The target is acyl-coenzyme A thioesterase THEM4.

Target sequence: MSASNRVSDTANPSVDLSGEEGWNEFDAPSLVGDSLRFVSGEPDGNRFRTRYYRDAEQHLHARIWFGPETEGPPGHAHGGSIAAVMDEALGLAAWAAGYPIVVGNLNVSFRAMLPIKKVVTLESQVVSVEGRKVMIHGKLFCDEETVYAEGQCLCITIPGR

Starting nanobody, numbered sequentially along the chain: EVQLVESGGGLVQPGGSLRLSCAASGFTFDDYGMSWVRQAPGKGLEWVATIFSNGELTDYVDSVQGRFTISRDNAKKSLYLQMNSLRAEDTAVYYCARPRIRFIDNSGDNPKRGQGTLVTVSS

The predicted pose of the binder on its target:
Amino acid sequence: MSASNRVSDTANPSVDLSGEEGWNEFDAPSLVGDSLRFVSGEPDGNRFRTRYYRDAEQHLHARIWFGPETEGPPGHAHGGSIAAVMDEALGLAAWAAGYPIVVGNLNVSFRAMLPIKKVVTLESQVVSVEGRKVMIHGKLFCDEETVYAEGQCLCITIPGR
Amino acid sequence: EVQLVESGGGLVQPGGSLRLSCAASGFTFDDYGMSWVRQAPGKGLEWVATIFSNGELTDYVDSVQGRFTISRDNAKKSLYLQMNSLRAEDTAVYYCARPRIRFIDNSGDNPKRGQGTLVTVSS
Repeated sequence: MSASNRVSDTANPSVDLSGEEGWNEFDAPSLVGDSLRFVSGEPDGNRFRTRYYRDAEQHLHARIWFGPETEGPPGHAHGGSIAAVMDEALGLAAWAAGYPIVVGNLNVSFRAMLPIKKVVTLESQVVSVEGRKVMIHGKLFCDEETVYAEGQCLCITIPGR
Repeated sequence: EVQLVESGGGLVQPGGSLRLSCAASGFTFDDYGMSWVRQAPGKGLEWVATIFSNGELTDYVDSVQGRFTISRDNAKKSLYLQMNSLRAEDTAVYYCARPRIRFIDNSGDNPKRGQGTLVTVSS
């Protein structure tokens, strides 16, 4: 593998990860540091390209490009790559809503095959808050008709800092 | 019933300061992250700041970083926003907000913020 030997942008054209009106870019690295390396650490790479946003209701949205290095079935993202995105994004949904957490359980339901080289959208909602438990629900979709995956994430708040 | 009541807005000159307050009731305030959002005339809602449920972590939109300080008093079920070095672009109705919870707040009438308090920064 020689991705570090590339001279410039010969790998891909720019990918449009822009959000919608009312979305503020969520600066996840400032809150969680280097824990984003596996999914979001290569913003110009060929696996994932991500951009996270917080809306005025404090829900996390994301634009996520699944690059060719995420391929599992021919032409489509590997289920593990979808799960990795859901793990990061749903955990960050709790952070964006004001809960400092670690993920305790992740459940992912695969609804449709997700084509590689495609930008998809994540939306998320806080489902419940009970003491230290924060339950997050989210989905990956490309329009109102196609849902690629849904996830539920049990997050546990980090004790008193 | 969840209630959030904002106060402390008013007219202030550029460079001035105001402190907003929010009284919360109807939910276990201590368990929730809390936010301020604002709506400038003719604009959509903009997230301003969040204070985490643990009360120690905070996050701010870039345009207010270093000028605004969010804080909370869990014993009084109150949220605060200290606004310093105010600018004309800070003019907005400010709302105290709890993160929307889908199953509870997915009605058509979602009580996710109060009625707001107007801040006008005018020279």

Nothing here is measured: the structures and outcomes are all computed predictions.

## Round 1: N54D

The binder's Asn54, in CDR2, rests against target Pro100. The N54D variant is predicted to be a stronger binder than the starting design and becomes the incumbent. Asp54 keeps the same contact, so packing does not explain the gain. Its negative charge may suit nearby target Arg161, although no salt bridge is modelled.

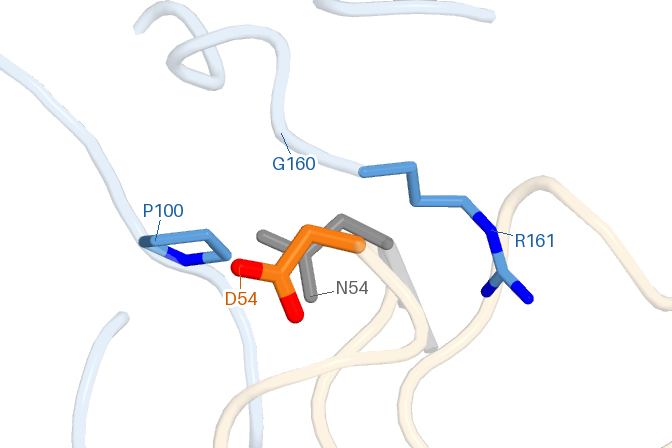
N54D, with the old side chain in gray, the new one in orange, and target Pro100, Gly160 and Arg161 in blue. Each close-up shows one of several predicted models, with close polar atoms joined by dashes; a bond that most other predictions lack is treated as absent in the text.

## Round 2: D31S

Asp31 in CDR1 lies against target Gly131. Predicted affinity with D31S is severely compromised. The Ser31 backbone hydrogen-bonds to target Tyr99, and binder Asp54 and Leu57 pick up contacts with target Gly160. These gains leave the drop unexplained, though losing the charge or the Gly131 contact may matter.

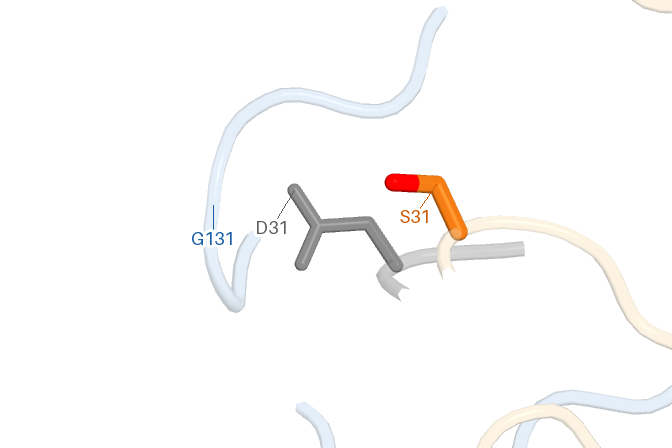
D31S beside target Gly131.

## Round 3: G33A

Gly33 in CDR1 hydrogen-bonds through its backbone to target Tyr99. With G33A, the complex is expected to form far less readily. The variant cannot be placed reliably on the target, so crowding by the added methyl group is only a possible cause.

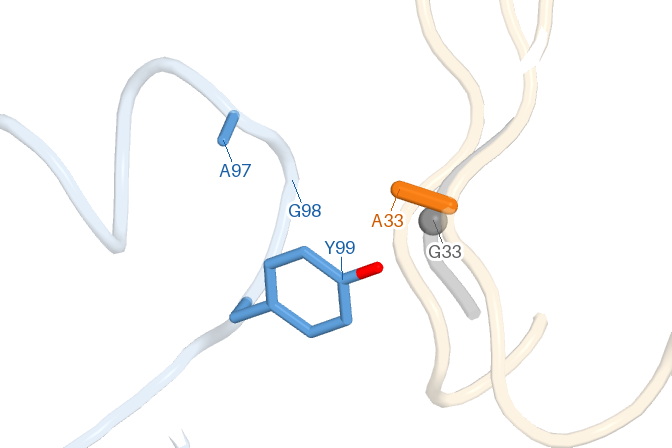
G33A with target Ala97, Gly98 and Tyr99.

## Round 4: P99E

Pro99 in CDR3 sits against target Ala97, a helix residue. With P99E, the binder is predicted to grip the target far worse. No dependable binding mode emerges. Glutamate removes proline's backbone constraint and brings charge to a small nonpolar contact, and either could be costly.

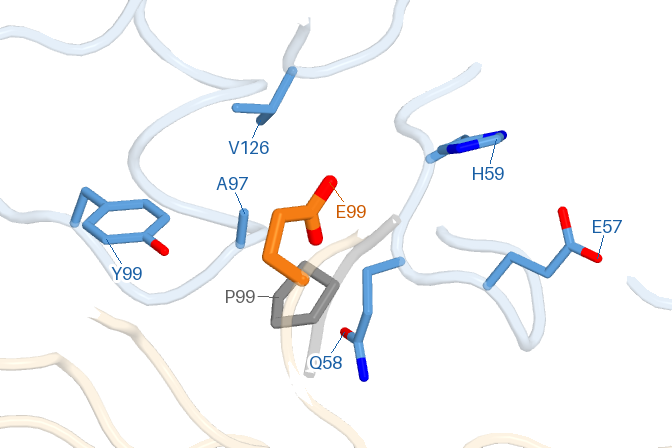
P99E among target Glu57, Gln58, His59, Ala97, Tyr99 and Val126.

## Round 5: L57V

Leu57 in CDR2 lies across target Trp95 and Pro100. The L57V variant is computed to be a much weaker binder than the incumbent. Val57 loses these contacts and only grazes target Leu31, which suggests that valine is too short to reach the two rings.

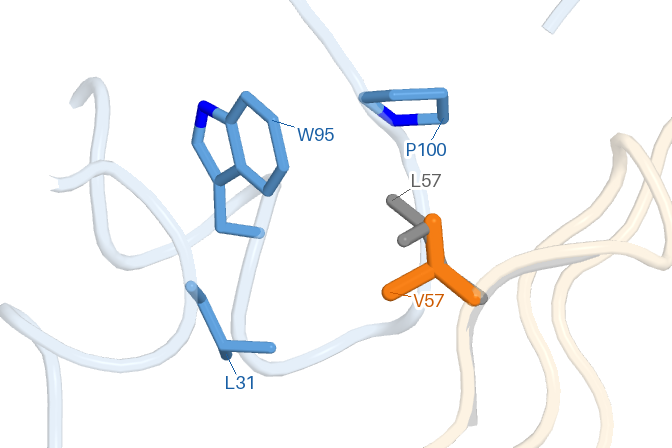
L57V with target Leu31, Trp95 and Pro100.

## Round 6: S35R

Ser35 in CDR1 touches target Gln58. The S35R variant is predicted to associate far less readily than the incumbent. Its position on the target is uncertain, but a long, charged arginine probably overfills a space that accommodates serine.

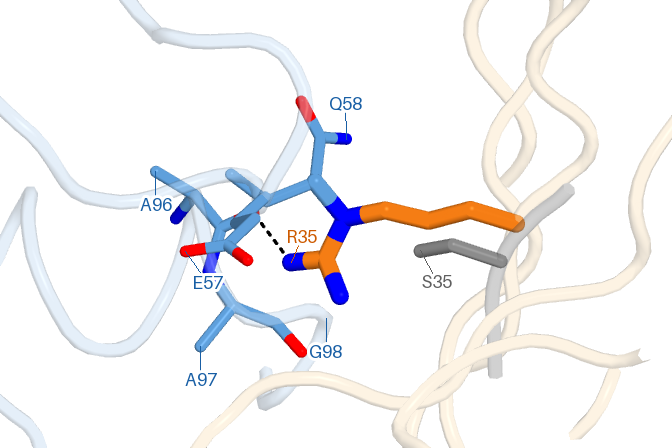
S35R near target Glu57, Gln58, Ala96, Ala97 and Gly98.

## Round 7: P99G

This substitution removes the ring of binder Pro99, which meets target Ala97. As a variant of the incumbent, P99G is modelled as a far weaker binder. No trustworthy contacts can be read from it. Since glycine adds neither charge nor bulk, the likely cost is the loss of proline's own rigidity or packing.

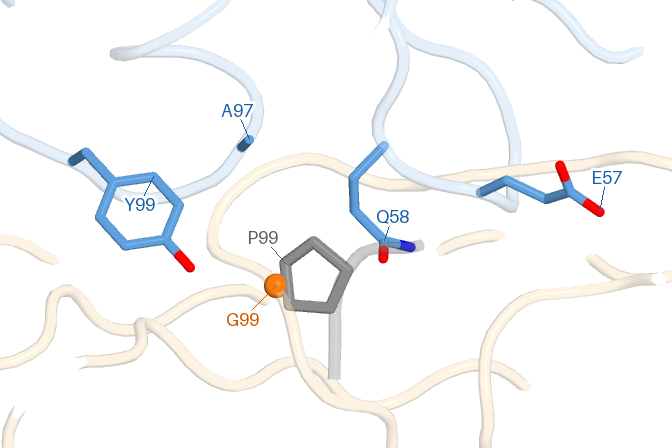
P99G laid onto the earlier design's pose, with target Glu57, Gln58, Ala97 and Tyr99.

## Round 8: D54Q

The binder's Asp54, carried forward from round 1, contacts target Pro100. Computed affinity falls sharply with D54Q, and the arrangement of the complex becomes unclear. Glutamine is neutral like the original asparagine, which does support a defined interface, so its extra length may hurt along with the lost charge.

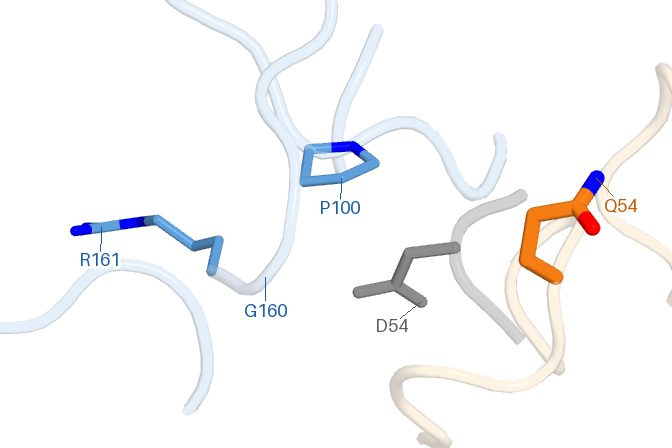
D54Q with target Pro100, Gly160 and Arg161.

## Round 9: P99T

Threonine replaces binder Pro99 at its contact with target Ala97. If the binder carries P99T, the complex is predicted to form much less readily. No reliable placement is found. Threonine is close to proline in size, which suggests that the ring's shape or backbone constraint matters more than its volume.

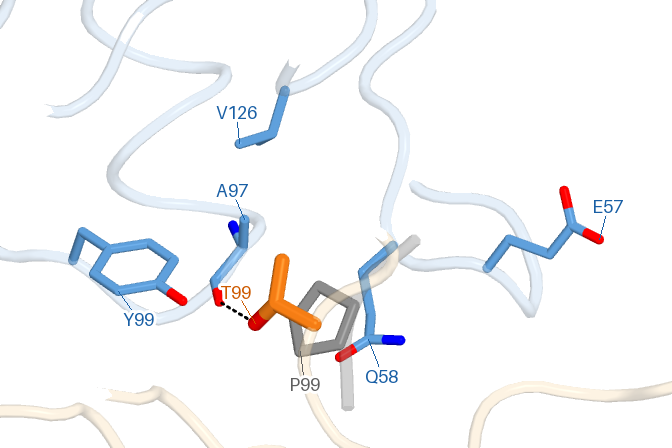
P99T among target Glu57, Gln58, Ala97, Tyr99 and Val126.

## Round 10: S53V

Ser53 in CDR2 makes a backbone-to-backbone hydrogen bond with target Gly98 and leans on target Tyr99. With S53V, the binder is expected to grip the target better, and this variant becomes the incumbent. Val53 retains these interactions. Elsewhere, the backbone of binder Asp31 gains a hydrogen bond to Tyr99, while binder Asp54 leaves target Pro100. A compact nonpolar side chain plausibly suits the tyrosine ring better than a hydroxyl does.

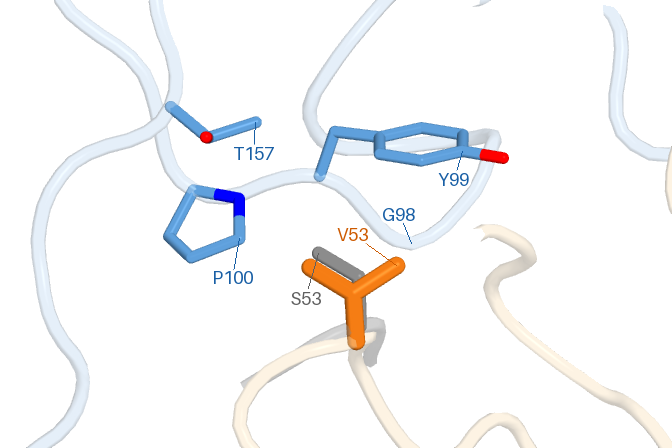
S53V with target Gly98, Tyr99, Pro100 and Thr157.

## Round 11: I101K

Ile101 in CDR3 nestles against Val126 and Ser128 on a target strand. The I101K variant is predicted to bind far more weakly than the incumbent. Lys101 merely brushes target His59, Gln125, Val126 and Val127. Binder Arg102 loses its backbone pairing with Val126 and picks up target His59 and His61. Charge at this hydrophobic contact seems to pull the loop off the strand.

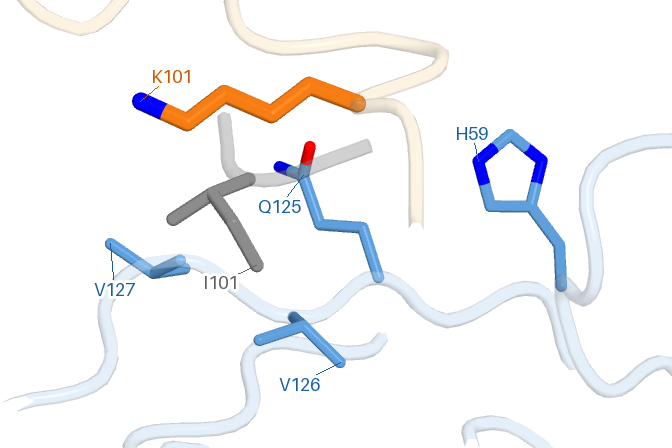
I101K, with the old binder laid onto the new pose, beside target His59, Gln125, Val126 and Val127.

## Round 12: P99M

Methionine takes the place of binder Pro99 against target Ala97. The P99M variant is computed to associate much less readily than the incumbent and has no well-defined binding geometry. Even a nonpolar replacement apparently cannot supply what the proline ring does.

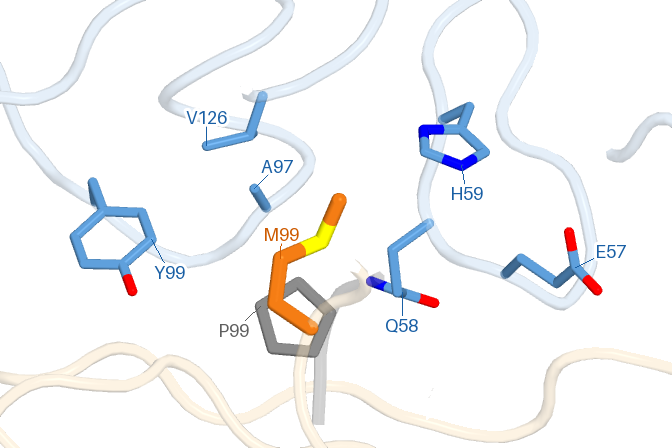
P99M among target Glu57, Gln58, His59, Ala97, Tyr99 and Val126.

## Round 13: G33A alongside Val53

In the present incumbent, Gly33 only skims target Ala97, Gly98 and Tyr99. G33A yields a weaker predicted binder, though the penalty is smaller than in round 3. Ala33 presses on Gly98 and Tyr99, and its backbone hydrogen-bonds to Tyr99. The added contacts do not account for the loss. Glycine's small size or backbone freedom may be useful in both settings.

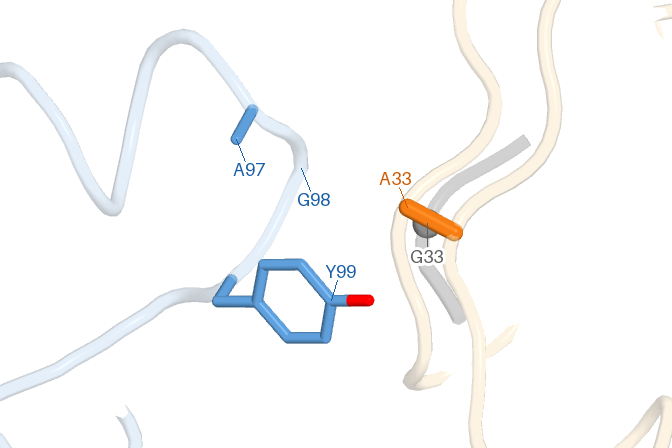
G33A beside target Ala97, Gly98 and Tyr99.

## Round 14: V53G

The binder's Val53 rests on target Tyr99 and pairs its backbone with target Gly98. Modelled affinity with V53G is badly compromised, and the binder has no convincing position on the target. Removing the side chain probably sacrifices packing and loosens CDR2.

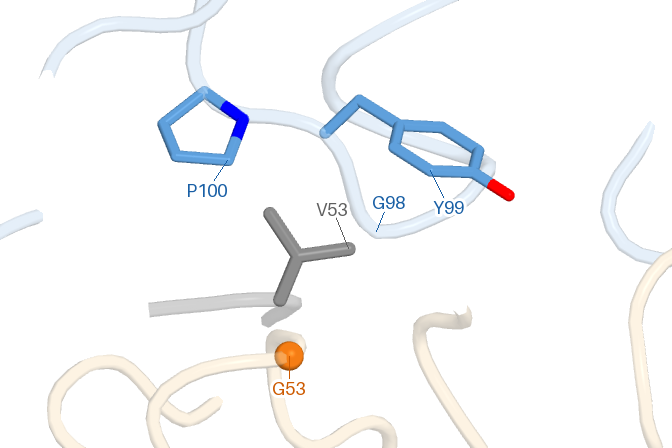
V53G with target Gly98, Tyr99 and Pro100.

## Round 15: D59T

Asp59 in CDR2 touches target Leu31 and forms a salt bridge with target Arg54. With D59T, the complex is expected to form less readily. Thr59 keeps the Leu31 contact but loses the salt bridge, and binder Leu57 slips off target Pro100. A new hydrogen bond from binder Thr50 to Arg54 appears insufficient to replace the charge pair.

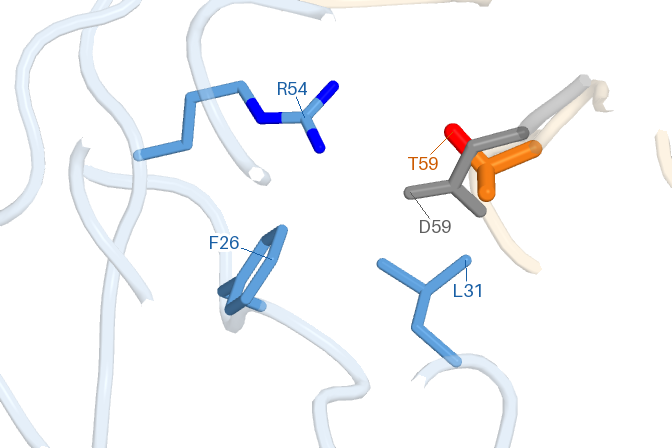
D59T with target Phe26, Leu31 and Arg54.

## Round 16: L57R

The binder's Leu57 spans target Trp95 and Pro100. With L57R, the binder is predicted to grip the target better, making this variant the incumbent. Arg57 contacts the same residues, despite sitting near the like charge of target Arg161. No new partner explains the gain, but arginine's long chain and flat guanidinium group may cover the rings more fully than leucine or valine can.

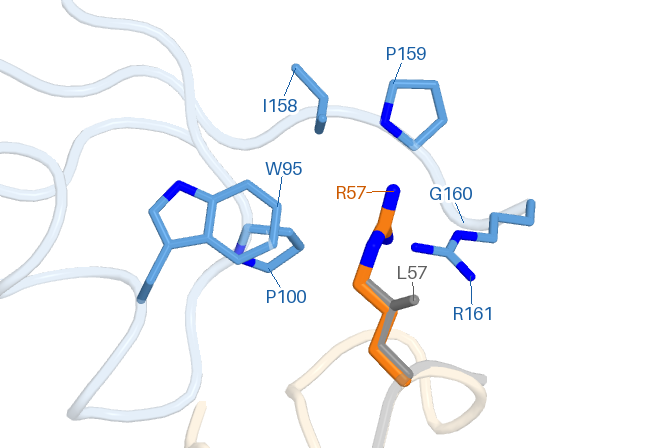
L57R with target Trp95, Pro100, Ile158, Pro159, Gly160 and Arg161.

## Round 17: V53M

Methionine replaces binder Val53, which contacts target Gly98 and Tyr99. The V53M variant is modelled as a far weaker binder than the incumbent. Met53 preserves these interactions and also reaches target Pro100. However, binder Asp31 and Trp47 lose their backbone hydrogen bonds to target Tyr99 and Asn24, respectively, and binder Leu45 leaves target Ala56. The longer side chain may shift how the whole nanobody sits.

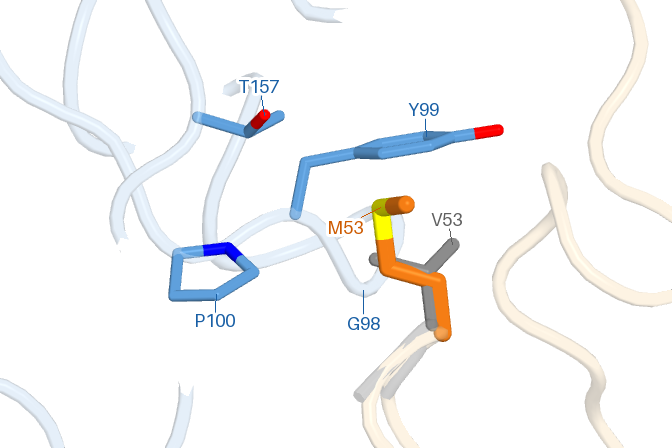
V53M with target Gly98, Tyr99, Pro100 and Thr157.

## What the predictions favor

The best design in the series carries N54D, S53V and L57R. It is predicted to bind far better than the start, with a confidently modelled interface.

Final sequence: EVQLVESGGGLVQPGGSLRLSCAASGFTFDDYGMSWVRQAPGKGLEWVATIFVDGERTDYVDSVQGRFTISRDNAKKSLYLQMNSLRAEDTAVYYCARPRIRFIDNSGDNPKRGQGTLVTVSS

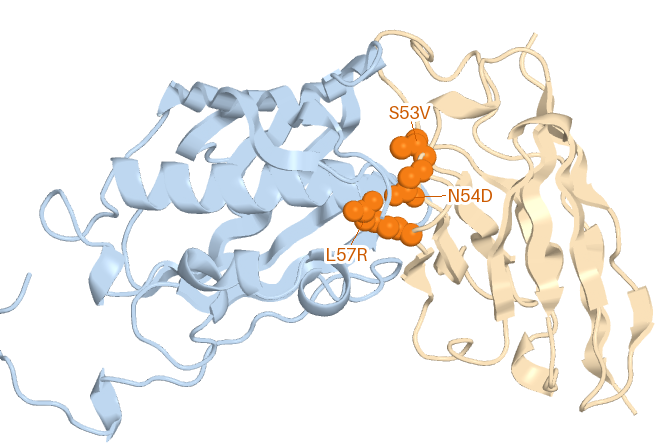
The final complex, with the target in pale blue, the binder in pale orange, and side chains that differ from the start as orange spheres.

CDR2 covers the target surface from Trp95 to Pro100, with binder Phe52 making broad contact. Here the predictions favor a compact hydrophobic side chain at binder position 53, a short acidic one at 54, a long one at 57, and an acid at 59 to pair with target Arg54.

CDR3 follows the target strand from Gln125 to Val129, paired to it through the backbones of binder Arg102 and Phe103. The predictions favor hydrophobic isoleucine at binder position 101 and proline at 99, where every replacement tried is far worse. Binder Lys112 adds a salt bridge to target Glu57, and framework Leu45 and Trp47 extend the interface. Positions 45, 47, 52, 102, 103 and 112 are never varied, so their value is inferred from contacts alone.

In CDR1, the predictions favor keeping Asp31, Gly33 and a small residue at 35. Elsewhere on the binder, they argue against removing or lengthening the side chain at 53, shortening it at 57, neutralizing 54 or 59, and putting lysine at 101.